# Side-chain edits in a minibinder against a tail terminator

The target was a tail terminator, a type of protein that caps the growing tail of a bacteriophage.

Target sequence: MTTDPILFPDPQRATRDALRATLPAYGIDADVTMSRPSHTPGVPLARPHIRVRTGTPTRDTPASASALVRLTVFDRDEGAAMALAAKVEAILLAEASSSDVRSFGPVSGPVPGTDQDTGEPIALVTVQARLRPRHLRKE

The site lay mostly across β-strands, with loops at its edge. It combined a basic patch, formed by the target's Arg51, Arg53 and Arg70, with a nonpolar surface that included Val107, Val111, Pro112, Ile122 and Leu124. The binder was a helical miniprotein of 78 residues.

Starting binder sequence: DPYGGKLPSGVFADMYNTAKAKGDKEFQKLIQKLLVKAFFTNDDELFKKAFEEVKKYPPNSPESKEALEKFLEKEGII

Predicted complex (target, then binder):
Amino acid sequence: MTTDPILFPDPQRATRDALRATLPAYGIDADVTMSRPSHTPGVPLARPHIRVRTGTPTRDTPASASALVRLTVFDRDEGAAMALAAKVEAILLAEASSSDVRSFGPVSGPVPGTDQDTGEPIALVTVQARLRPRHLRKE
Amino acid sequence: DPYGGKLPSGVFADMYNTAKAKGDKEFQKLIQKLLVKAFFTNDDELFKKAFEEVKKYPPNSPESKEALEKFLEKEGII
Repeated sequence: MTTDPILFPDPQRATRDALRATLPAYGIDADVTMSRPSHTPGVPLARPHIRVRTGTPTRDTPASASALVRLTVFDRDEGAAMALAAKVEAILLAEASSSDVRSFGPVSGPVPGTDQDTGEPIALVTVQARLRPRHLRKE
Repeated sequence: DPYGGKLPSGVFADMYNTAKAKGDKEFQKLIQKLLVKAFFTNDDELFKKAFEEVKKYPPNSPESKEALEKFLEKEGII
């Protein structure tokens, strides 16, 4: 076959992995997952936590796609959550490319919030992941 | 276009920052409730639906605030 179908990687897993690979170089010791942190009522989080969720990829062309990335940053207090969120955004925009993600683009900087279920302070960041294409080969 | 072609999530973040600069605590809280709901449920359509109601009015106008409030009530978020 001279032309294979084009598939894009899972942006949620790809972003989680990009953050896990990149954040330690900046001295950031945070859990990066696709779920909420465990919560013990009345006890501050032992570690900062970044929850990665993404929207459905949208193709611009048959060989290019992007997805919105929603980062929810949990930390001990609002100031800490906001400060970490700003660093994470800056790092993603500057250098968090991977084998799956070509680049991240800005959408919105950090906005503070509260986890309505636990009362924990959070910060919310949106970026756009520009995905690398993969050729789906016949077996 | 008074919203400059921005994605809905960017629009609401800008509106939040403007509400904060104006000291409009009520509007700040309405926008935060939308954002938190959308992030926790990962609901792309929620932002689009909210934007469709709010974009009928100038950004951060009293009408835009009312439109957001009515939307949130309709969705059961408030």

Every structure and binding outcome described here was computed, and none was measured. Each candidate was made from, and compared with, the best design so far, called the template.

## 1. Gln32 to Tyr

Gln32, in the binder's second helix, hydrogen-bonded to the backbone of the target's Pro112. The thing to know about Gln32 to Tyr is that it was predicted to weaken the interaction greatly. The variant could not be placed reliably on the target, and Gln32 stayed. A rigid ring probably could not reproduce the bond made by glutamine's flexible amide.

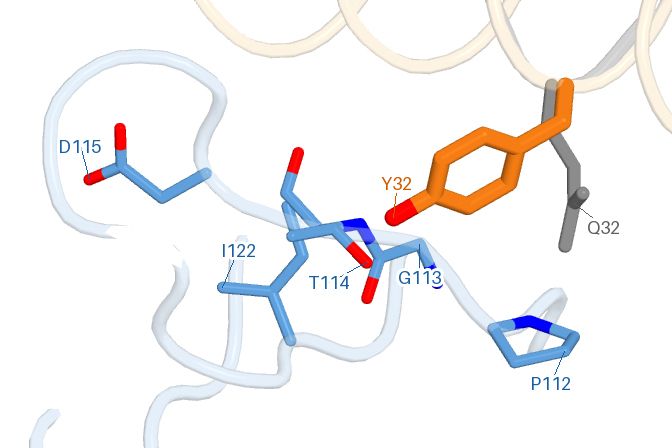
Gln32 to Tyr laid onto the template's pose, with the old side chain gray, the new one orange and target residues, including Pro112 and Gly113, blue. In every panel, a dashed line is a polar contact in that particular model; the text counts only contacts that most of the models share.

## 2. Tyr16 to Phe

In the binder's first helix, Tyr16 rested against the target's Val111 and Pro112. Changing it to Phe probably left binding about as tight, according to the prediction. Phenylalanine met the same residues, which suggested that the hydroxyl contributed little. The template kept its tyrosine.

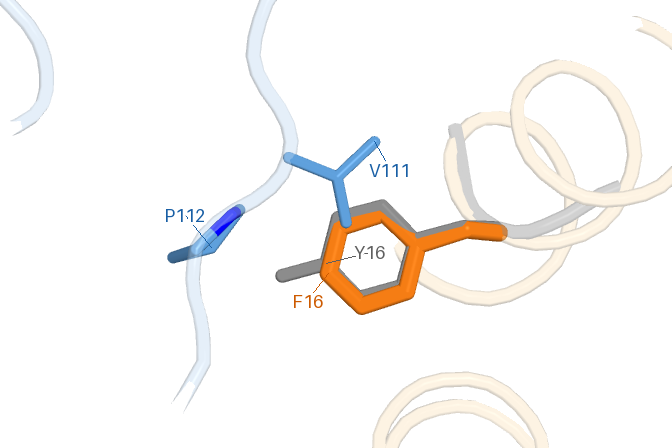
Tyr16 to Phe beside the target's Val111 and Pro112.

## 3. Val36 to His

The binder's Val36, in the second helix, only grazed the target's Gly113, Thr114, Ile122 and Leu124. The Val36 to His variant's predicted affinity decreased. Histidine lay against the target's Gln116 and hydrogen-bonded to its backbone, so the contacts alone did not explain the loss. A larger, polar group may have been awkward beside this partly nonpolar surface, and Val36 was retained.

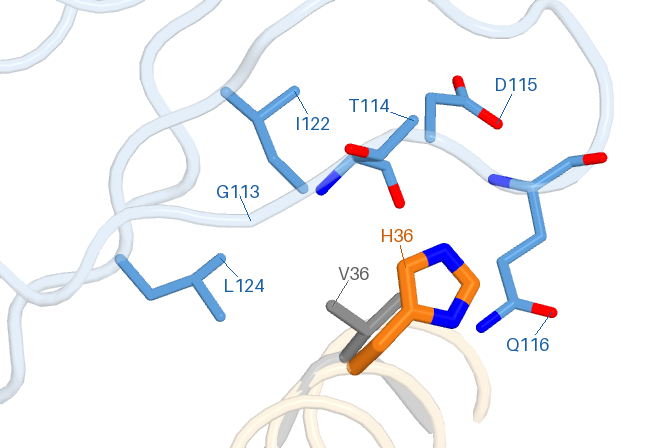
Val36 to His near the target's Gly113, Gln116, Ile122 and Leu124.

## 4. Ser9 to Thr

Ser9, in the binder's first helix, touched the target's Thr126. With Thr in its place, computed affinity probably stayed level with the template's. Threonine kept that contact, and the binder's Val36 settled against the target's Ile122. The extra methyl group apparently offered little, and the edit was not carried forward.

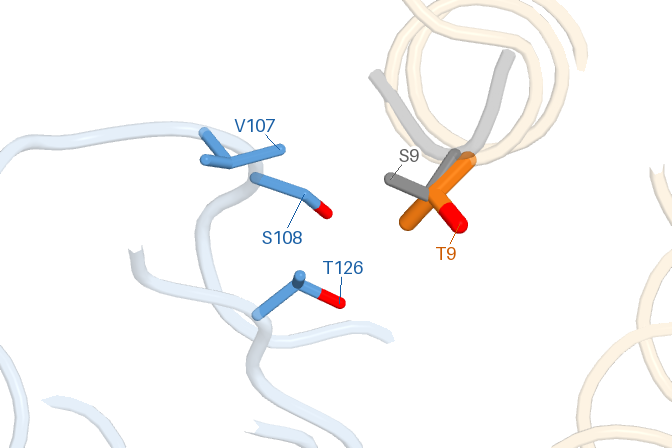
Ser9 to Thr with the target's Val107, Ser108 and Thr126.

## 5. Phe39 to Met

Phe39, in the binder's second helix, nestled against the target's Arg70, Leu71, Leu124 and Val125, while its backbone hydrogen-bonded to the target's Arg51. For Phe39 to Met, predicted binding was much lower. No dependable bound arrangement emerged, and Phe39 stayed. Methionine is also hydrophobic, so the breadth and rigidity of the ring probably mattered.

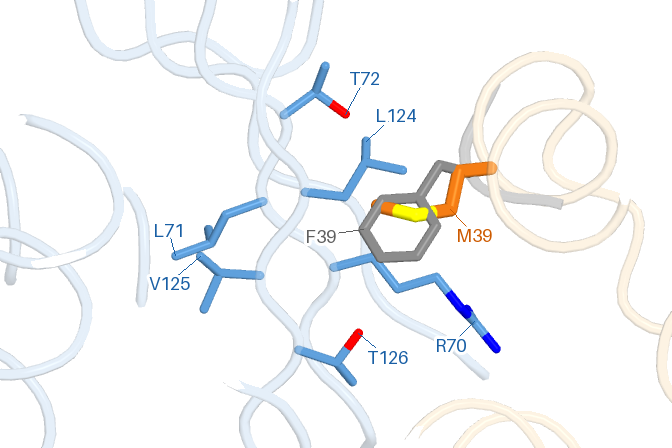
Phe39 to Met among the target's Arg70, Leu71, Leu124 and Val125.

## 6. Asp44 to Gln

Asp44, in the binder's third helix, formed a salt bridge with the target's Arg70. When it became Gln, modelled binding suffered badly. The binder's position was left uncertain, and the edit was dropped. Glutamine can hydrogen-bond but is longer and neutral, making loss of the charge pair a likely cause.

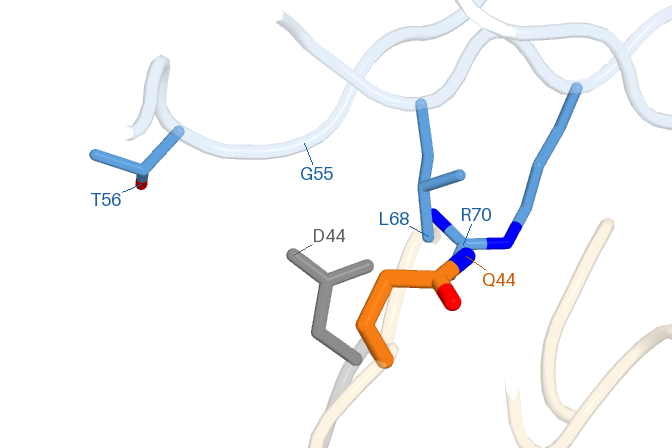
Asp44 to Gln overlaid on the template's pose, near the target's Gly55, Thr56, Leu68 and Arg70.

## 7. Phe39 to Leu and Phe40 to Leu

This candidate replaced the neighbouring rings in the binder's second helix with leucines. Phe39 occupied the patch around the target's Leu71 and Leu124. Phe40 touched the target's Arg36, Thr72, Phe74, Asp115 and Ile122, and its backbone bonded to Arg51.

The main point about this pair is that it sharply weakened the predicted interaction. There was no trustworthy pose, and neither edit was kept. Losing the Phe39 ring might have been enough, given the methionine result, but the effects could not be separated.

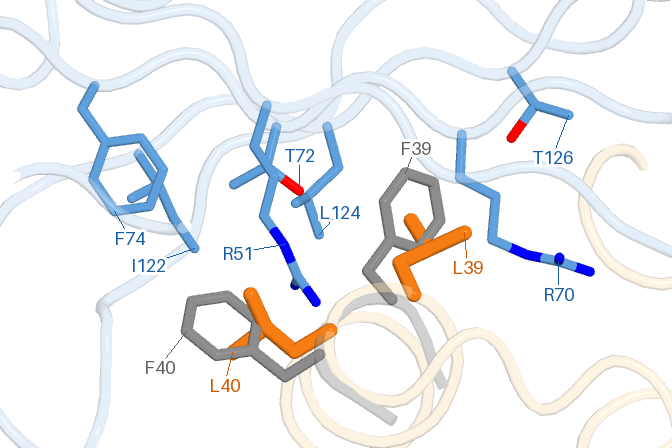
Phe39 to Leu and Phe40 to Leu laid onto the template's pose, with the target's Arg51, Arg70, Phe74, Ile122 and Leu124.

## 8. Asn42 to Asp

Asn42 sat in the loop between the binder's second and third helices. It leaned on the target's Arg53 and hydrogen-bonded to Arg70 and the backbone of Thr54. Asn42 to Asp probably left the binder holding the target more tightly, as modelled.

Aspartate stayed against Arg53 and formed salt bridges with the target's Arg51, Arg53 and Arg70, although the binder's Phe40 lost its backbone bond to Arg51. Adding negative charge with almost no change in shape seemed to suit the basic patch. This candidate became the template.

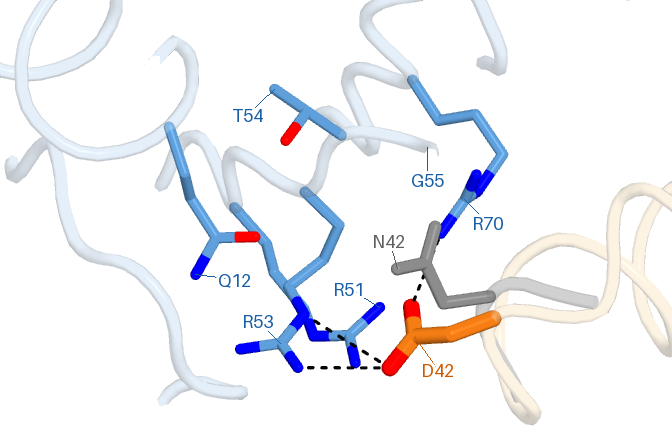
Asn42 to Asp with the target's Arg51, Arg53, Thr54 and Arg70.

## 9. Asp44 to Leu

With Asp42 in place, the binder's Asp44 still paired with the target's Arg70. The Asp44 to Leu variant's computed affinity decreased steeply. It had no well-defined pose and was set aside. Leucine has a branched shape like aspartate's but no charge, so the nearby Asp42 apparently could not cover for the missing acid.

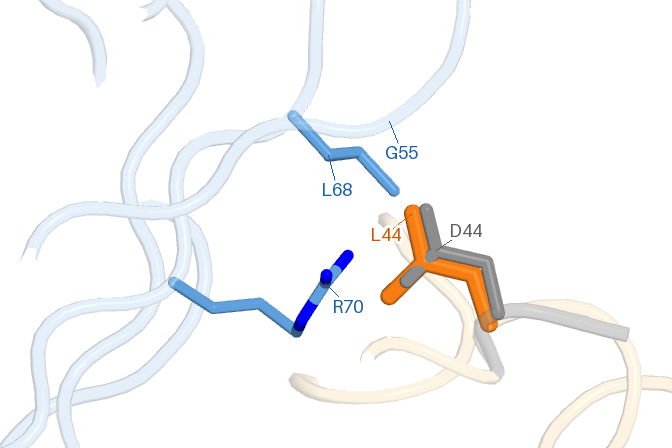
Asp44 to Leu superimposed on the template's pose, beside the target's Gly55, Leu68 and Arg70.

## 10. Asp44 to Ser

Here the binder's Asp44, partner to the target's Arg70, became a small, polar serine. Predicted affinity probably sank far below the template's, and the bound geometry was unresolved. Asp44 stayed. An amide, a hydrocarbon and a hydroxyl had now fared alike, which pointed to the negative charge as the important feature.

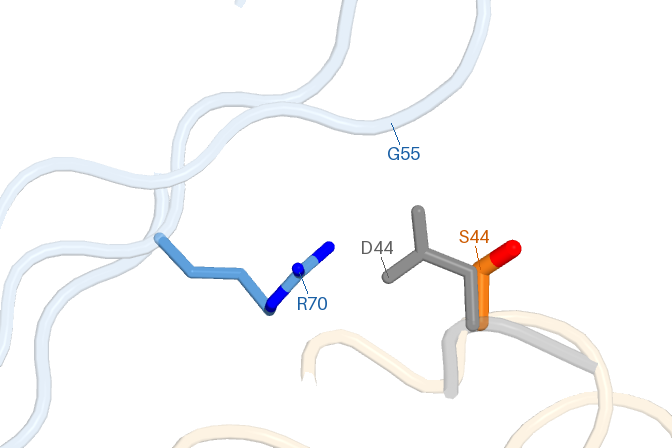
Asp44 to Ser laid onto the template's pose, with the target's Gly55 and Arg70.

## 11. Phe39 to Asp

The binder's Phe39 contacted both the target's Arg51 and Arg70 and its nonpolar Leu71, Leu124 and Val125. For Phe39 to Asp, binding was expected to be far lower. No convincing complex was obtained, and the ring was kept. Despite the nearby arginines, a short carboxylate presumably left the nonpolar surface poorly covered and was costly to remove from water.

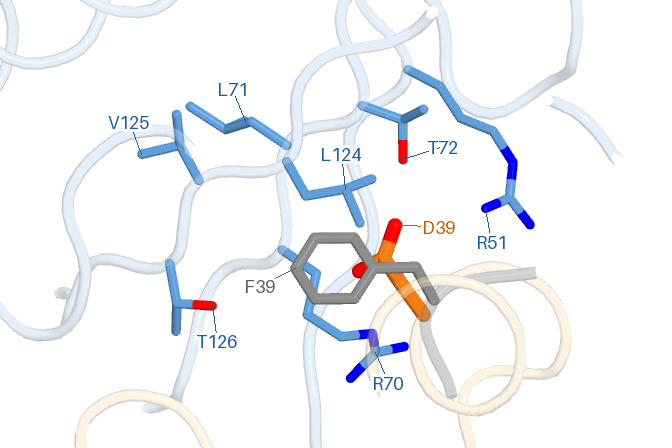
Asp replacing Phe39, overlaid on the template's pose among the target's Arg51, Arg70, Leu71, Leu124 and Val125.

## 12. Phe40 to His

The binder's Phe40 lay against the target's Arg36, Thr72, Phe74, Asp115 and Ile122. As for Phe40 to His, predicted binding improved. Histidine exchanged those contacts for packing against the target's Gln116, which did not obviously account for the gain. A smaller, polar ring may have been better suited to the polar loops at this edge of the site. His40 joined Asp42 in the template.

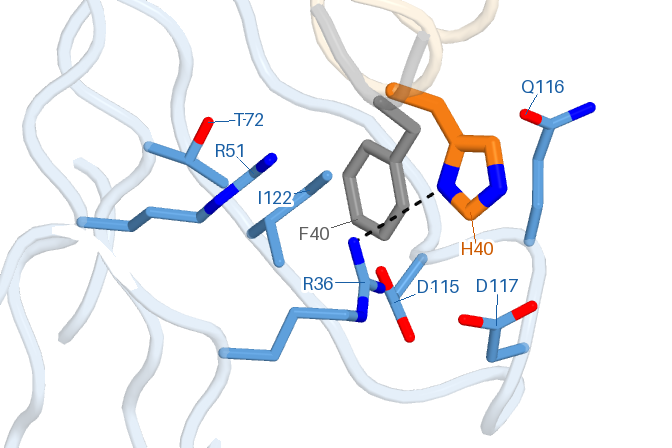
Phe40 to His near the target's Arg36, Thr72, Asp115, Gln116 and Ile122.

## 13. Tyr16 to Gln

The binder's Tyr16 still covered the target's Val111 and Pro112. The thing to note about Tyr16 to Gln is that it greatly weakened the computed interaction. The pose was too uncertain to assign contacts, and the edit was discarded. A flexible, polar side chain was probably a poor substitute for a flat ring on this nonpolar surface.

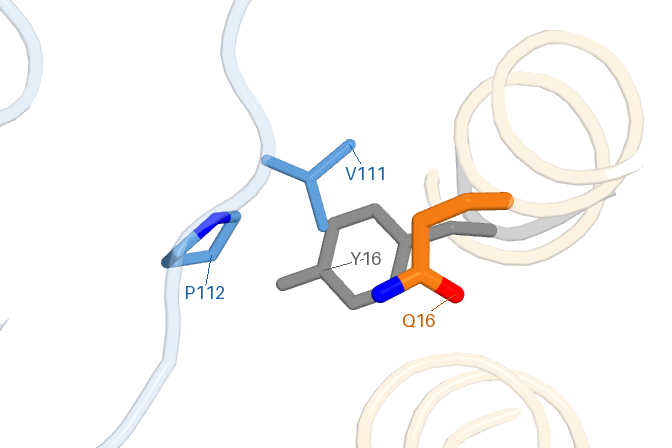
Tyr16 to Gln beside the target's Val111 and Pro112.

## 14. Tyr16 to Leu

This edit put a nonpolar leucine where the binder's Tyr16 met the target's Val111 and Pro112. By prediction, it probably left the binder holding on much less tightly. Again there was no reliable pose, and Tyr16 remained. Of the replacements tried, only phenylalanine had been tolerated, suggesting a need for an aromatic face, which often stacks well on proline.

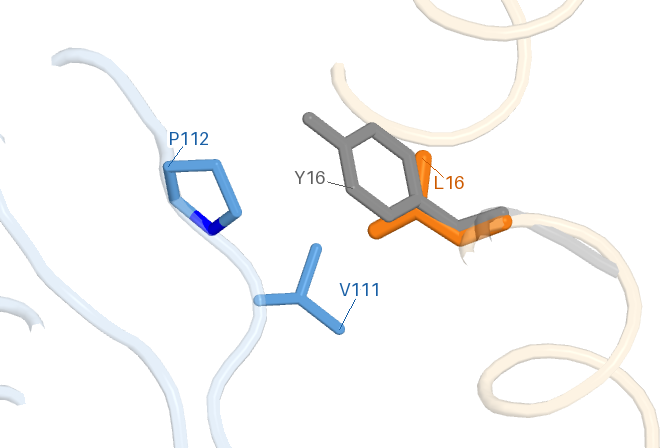
Tyr16 to Leu superimposed on the template's pose, with the target's Val111 and Pro112.

## 15. Ser9 to Asp and Asp43 to Ser

In this template, the binder's Ser9 only brushed the target's Val107, Ser108 and Thr126, and the binder's loop residue Asp43 scarcely reached the target's Arg70. With Ser9 changed to Asp and Asp43 to Ser, predicted affinity increased.

Asp9 formed a salt bridge with Arg70 and both touched and hydrogen-bonded to Thr126, while Ser43 made no lasting target contact. The binder's Val36 and Phe47 gained packing against the target's Gly113 and Arg70, respectively, and its Asp42 lost the bridge to Arg70. In effect, an acid had moved to a seemingly more useful position, though neither edit was tried alone. Both entered the template.

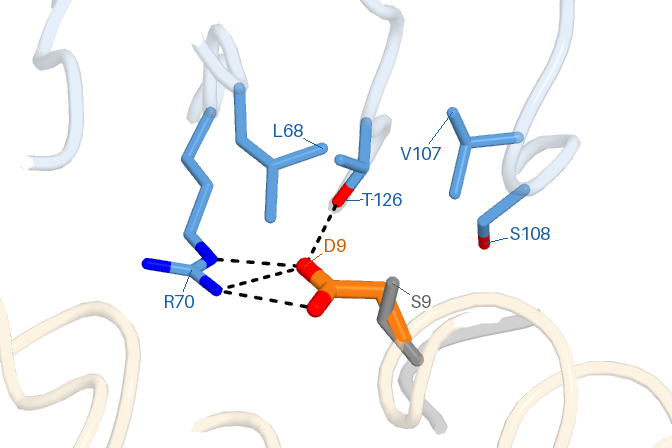
Ser9 to Asp with the target's Arg70, Val107, Ser108 and Thr126.

## 16. Asp9 to Pro and Val36 to Phe

The binder's Asp9 engaged the target's Arg70 and Thr126, while its Val36 rested on the target's Gly113 and Ile122. With Pro at position 9 and Phe at 36, modelled affinity probably fell far below the template's.

Pro9 touched the target's Leu68, Val107 and Thr126, and Phe36 met its Asp115, Gln116 and Ile122. Elsewhere in the binder, Asp42 regained its bridge to Arg70, but His40 lost its packing with Gln116, as did Phe47 with Arg70. The cost could have come from losing Asp9's polar bonds, from crowding by Phe36, or both. Neither edit was kept.

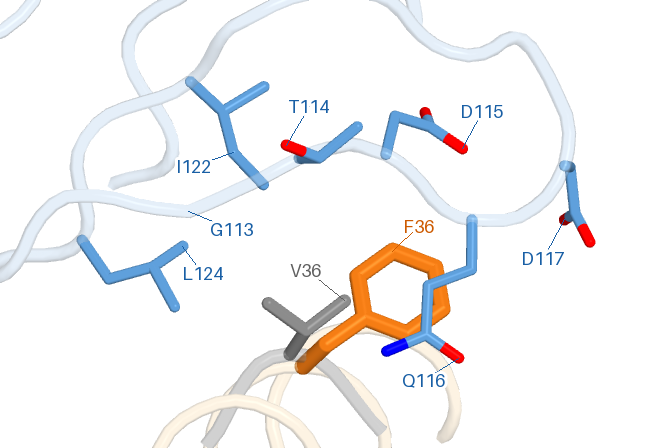
Val36 to Phe near the target's Gly113, Asp115, Gln116 and Ile122.

## 17. Asp9 to Glu and Asp42 to Gly

This candidate lengthened the binder's Asp9, which bonded to the target's Arg70 and Thr126, to Glu. It also reduced the binder's Asp42, which bridged the target's Arg51 and Arg53, to Gly. For this pair, predicted binding was much lower.

Glu9 kept the salt bridge and still touched Thr126, but without the hydrogen bond, and Gly42 offered only a backbone bond to Arg70. The binder's His40 gained a backbone bond to Arg53, while its Phe39 lost one to Arg51 and its Val36 drew away from the target's Gly113. Removing the acid at position 42 was a plausible cause, although Glu9 may have contributed. The template was unchanged.

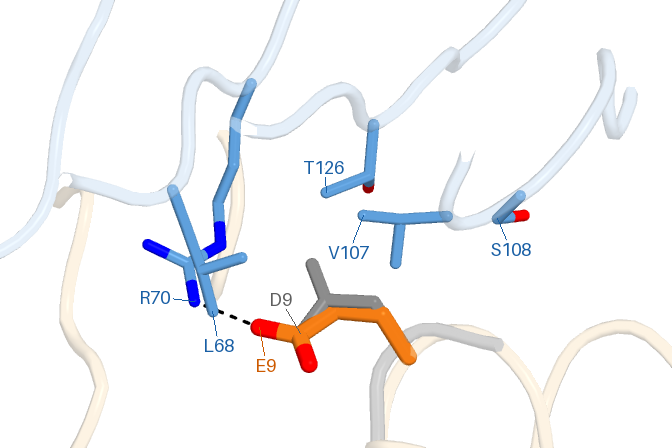
Asp9 to Glu with the target's Leu68, Arg70 and Thr126.

## The best design and what the target wants

The best design was candidate 15, carrying Ser9 to Asp, Phe40 to His, Asn42 to Asp and Asp43 to Ser. Its predicted binding was far better than the starting design's, and its interface was modelled with confidence.

Final binder sequence: DPYGGKLPDGVFADMYNTAKAKGDKEFQKLIQKLLVKAFHTDSDELFKKAFEEVKKYPPNSPESKEALEKFLEKEGII

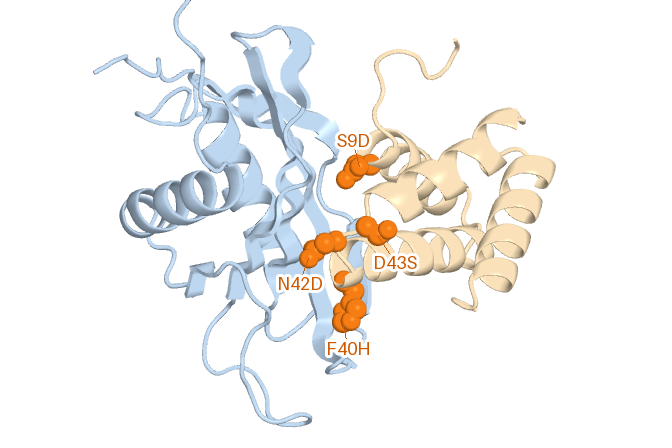
The whole final complex, with the target pale blue, the binder pale orange and the side chains that differ from the start as orange spheres.

The predictions favored well-placed acids facing the target's arginines: the binder's Asp42 against Arg51 and Arg53, and its Asp44 and Asp9 against Arg70. The evidence was clearest at positions 42 and 44, since Asp9 arrived together with Ser43. They also favored aromatic rings on the nonpolar surface, with the binder's Phe39 over the target's Leu71, Leu124 and Val125, and Tyr or Phe at binder position 16 over Val111 and Pro112.

Around these anchors, the preferred binder kept Gln32 bonded to the target's backbone and a compact Val36 against the target's Gly113 and Ile122. It had histidine at position 40, which in the final model met the target's Arg36 and Gln116. The predictions argued against neutralizing position 44, giving up the ring at 16 or 39, or putting a bulky ring at 32 or 36.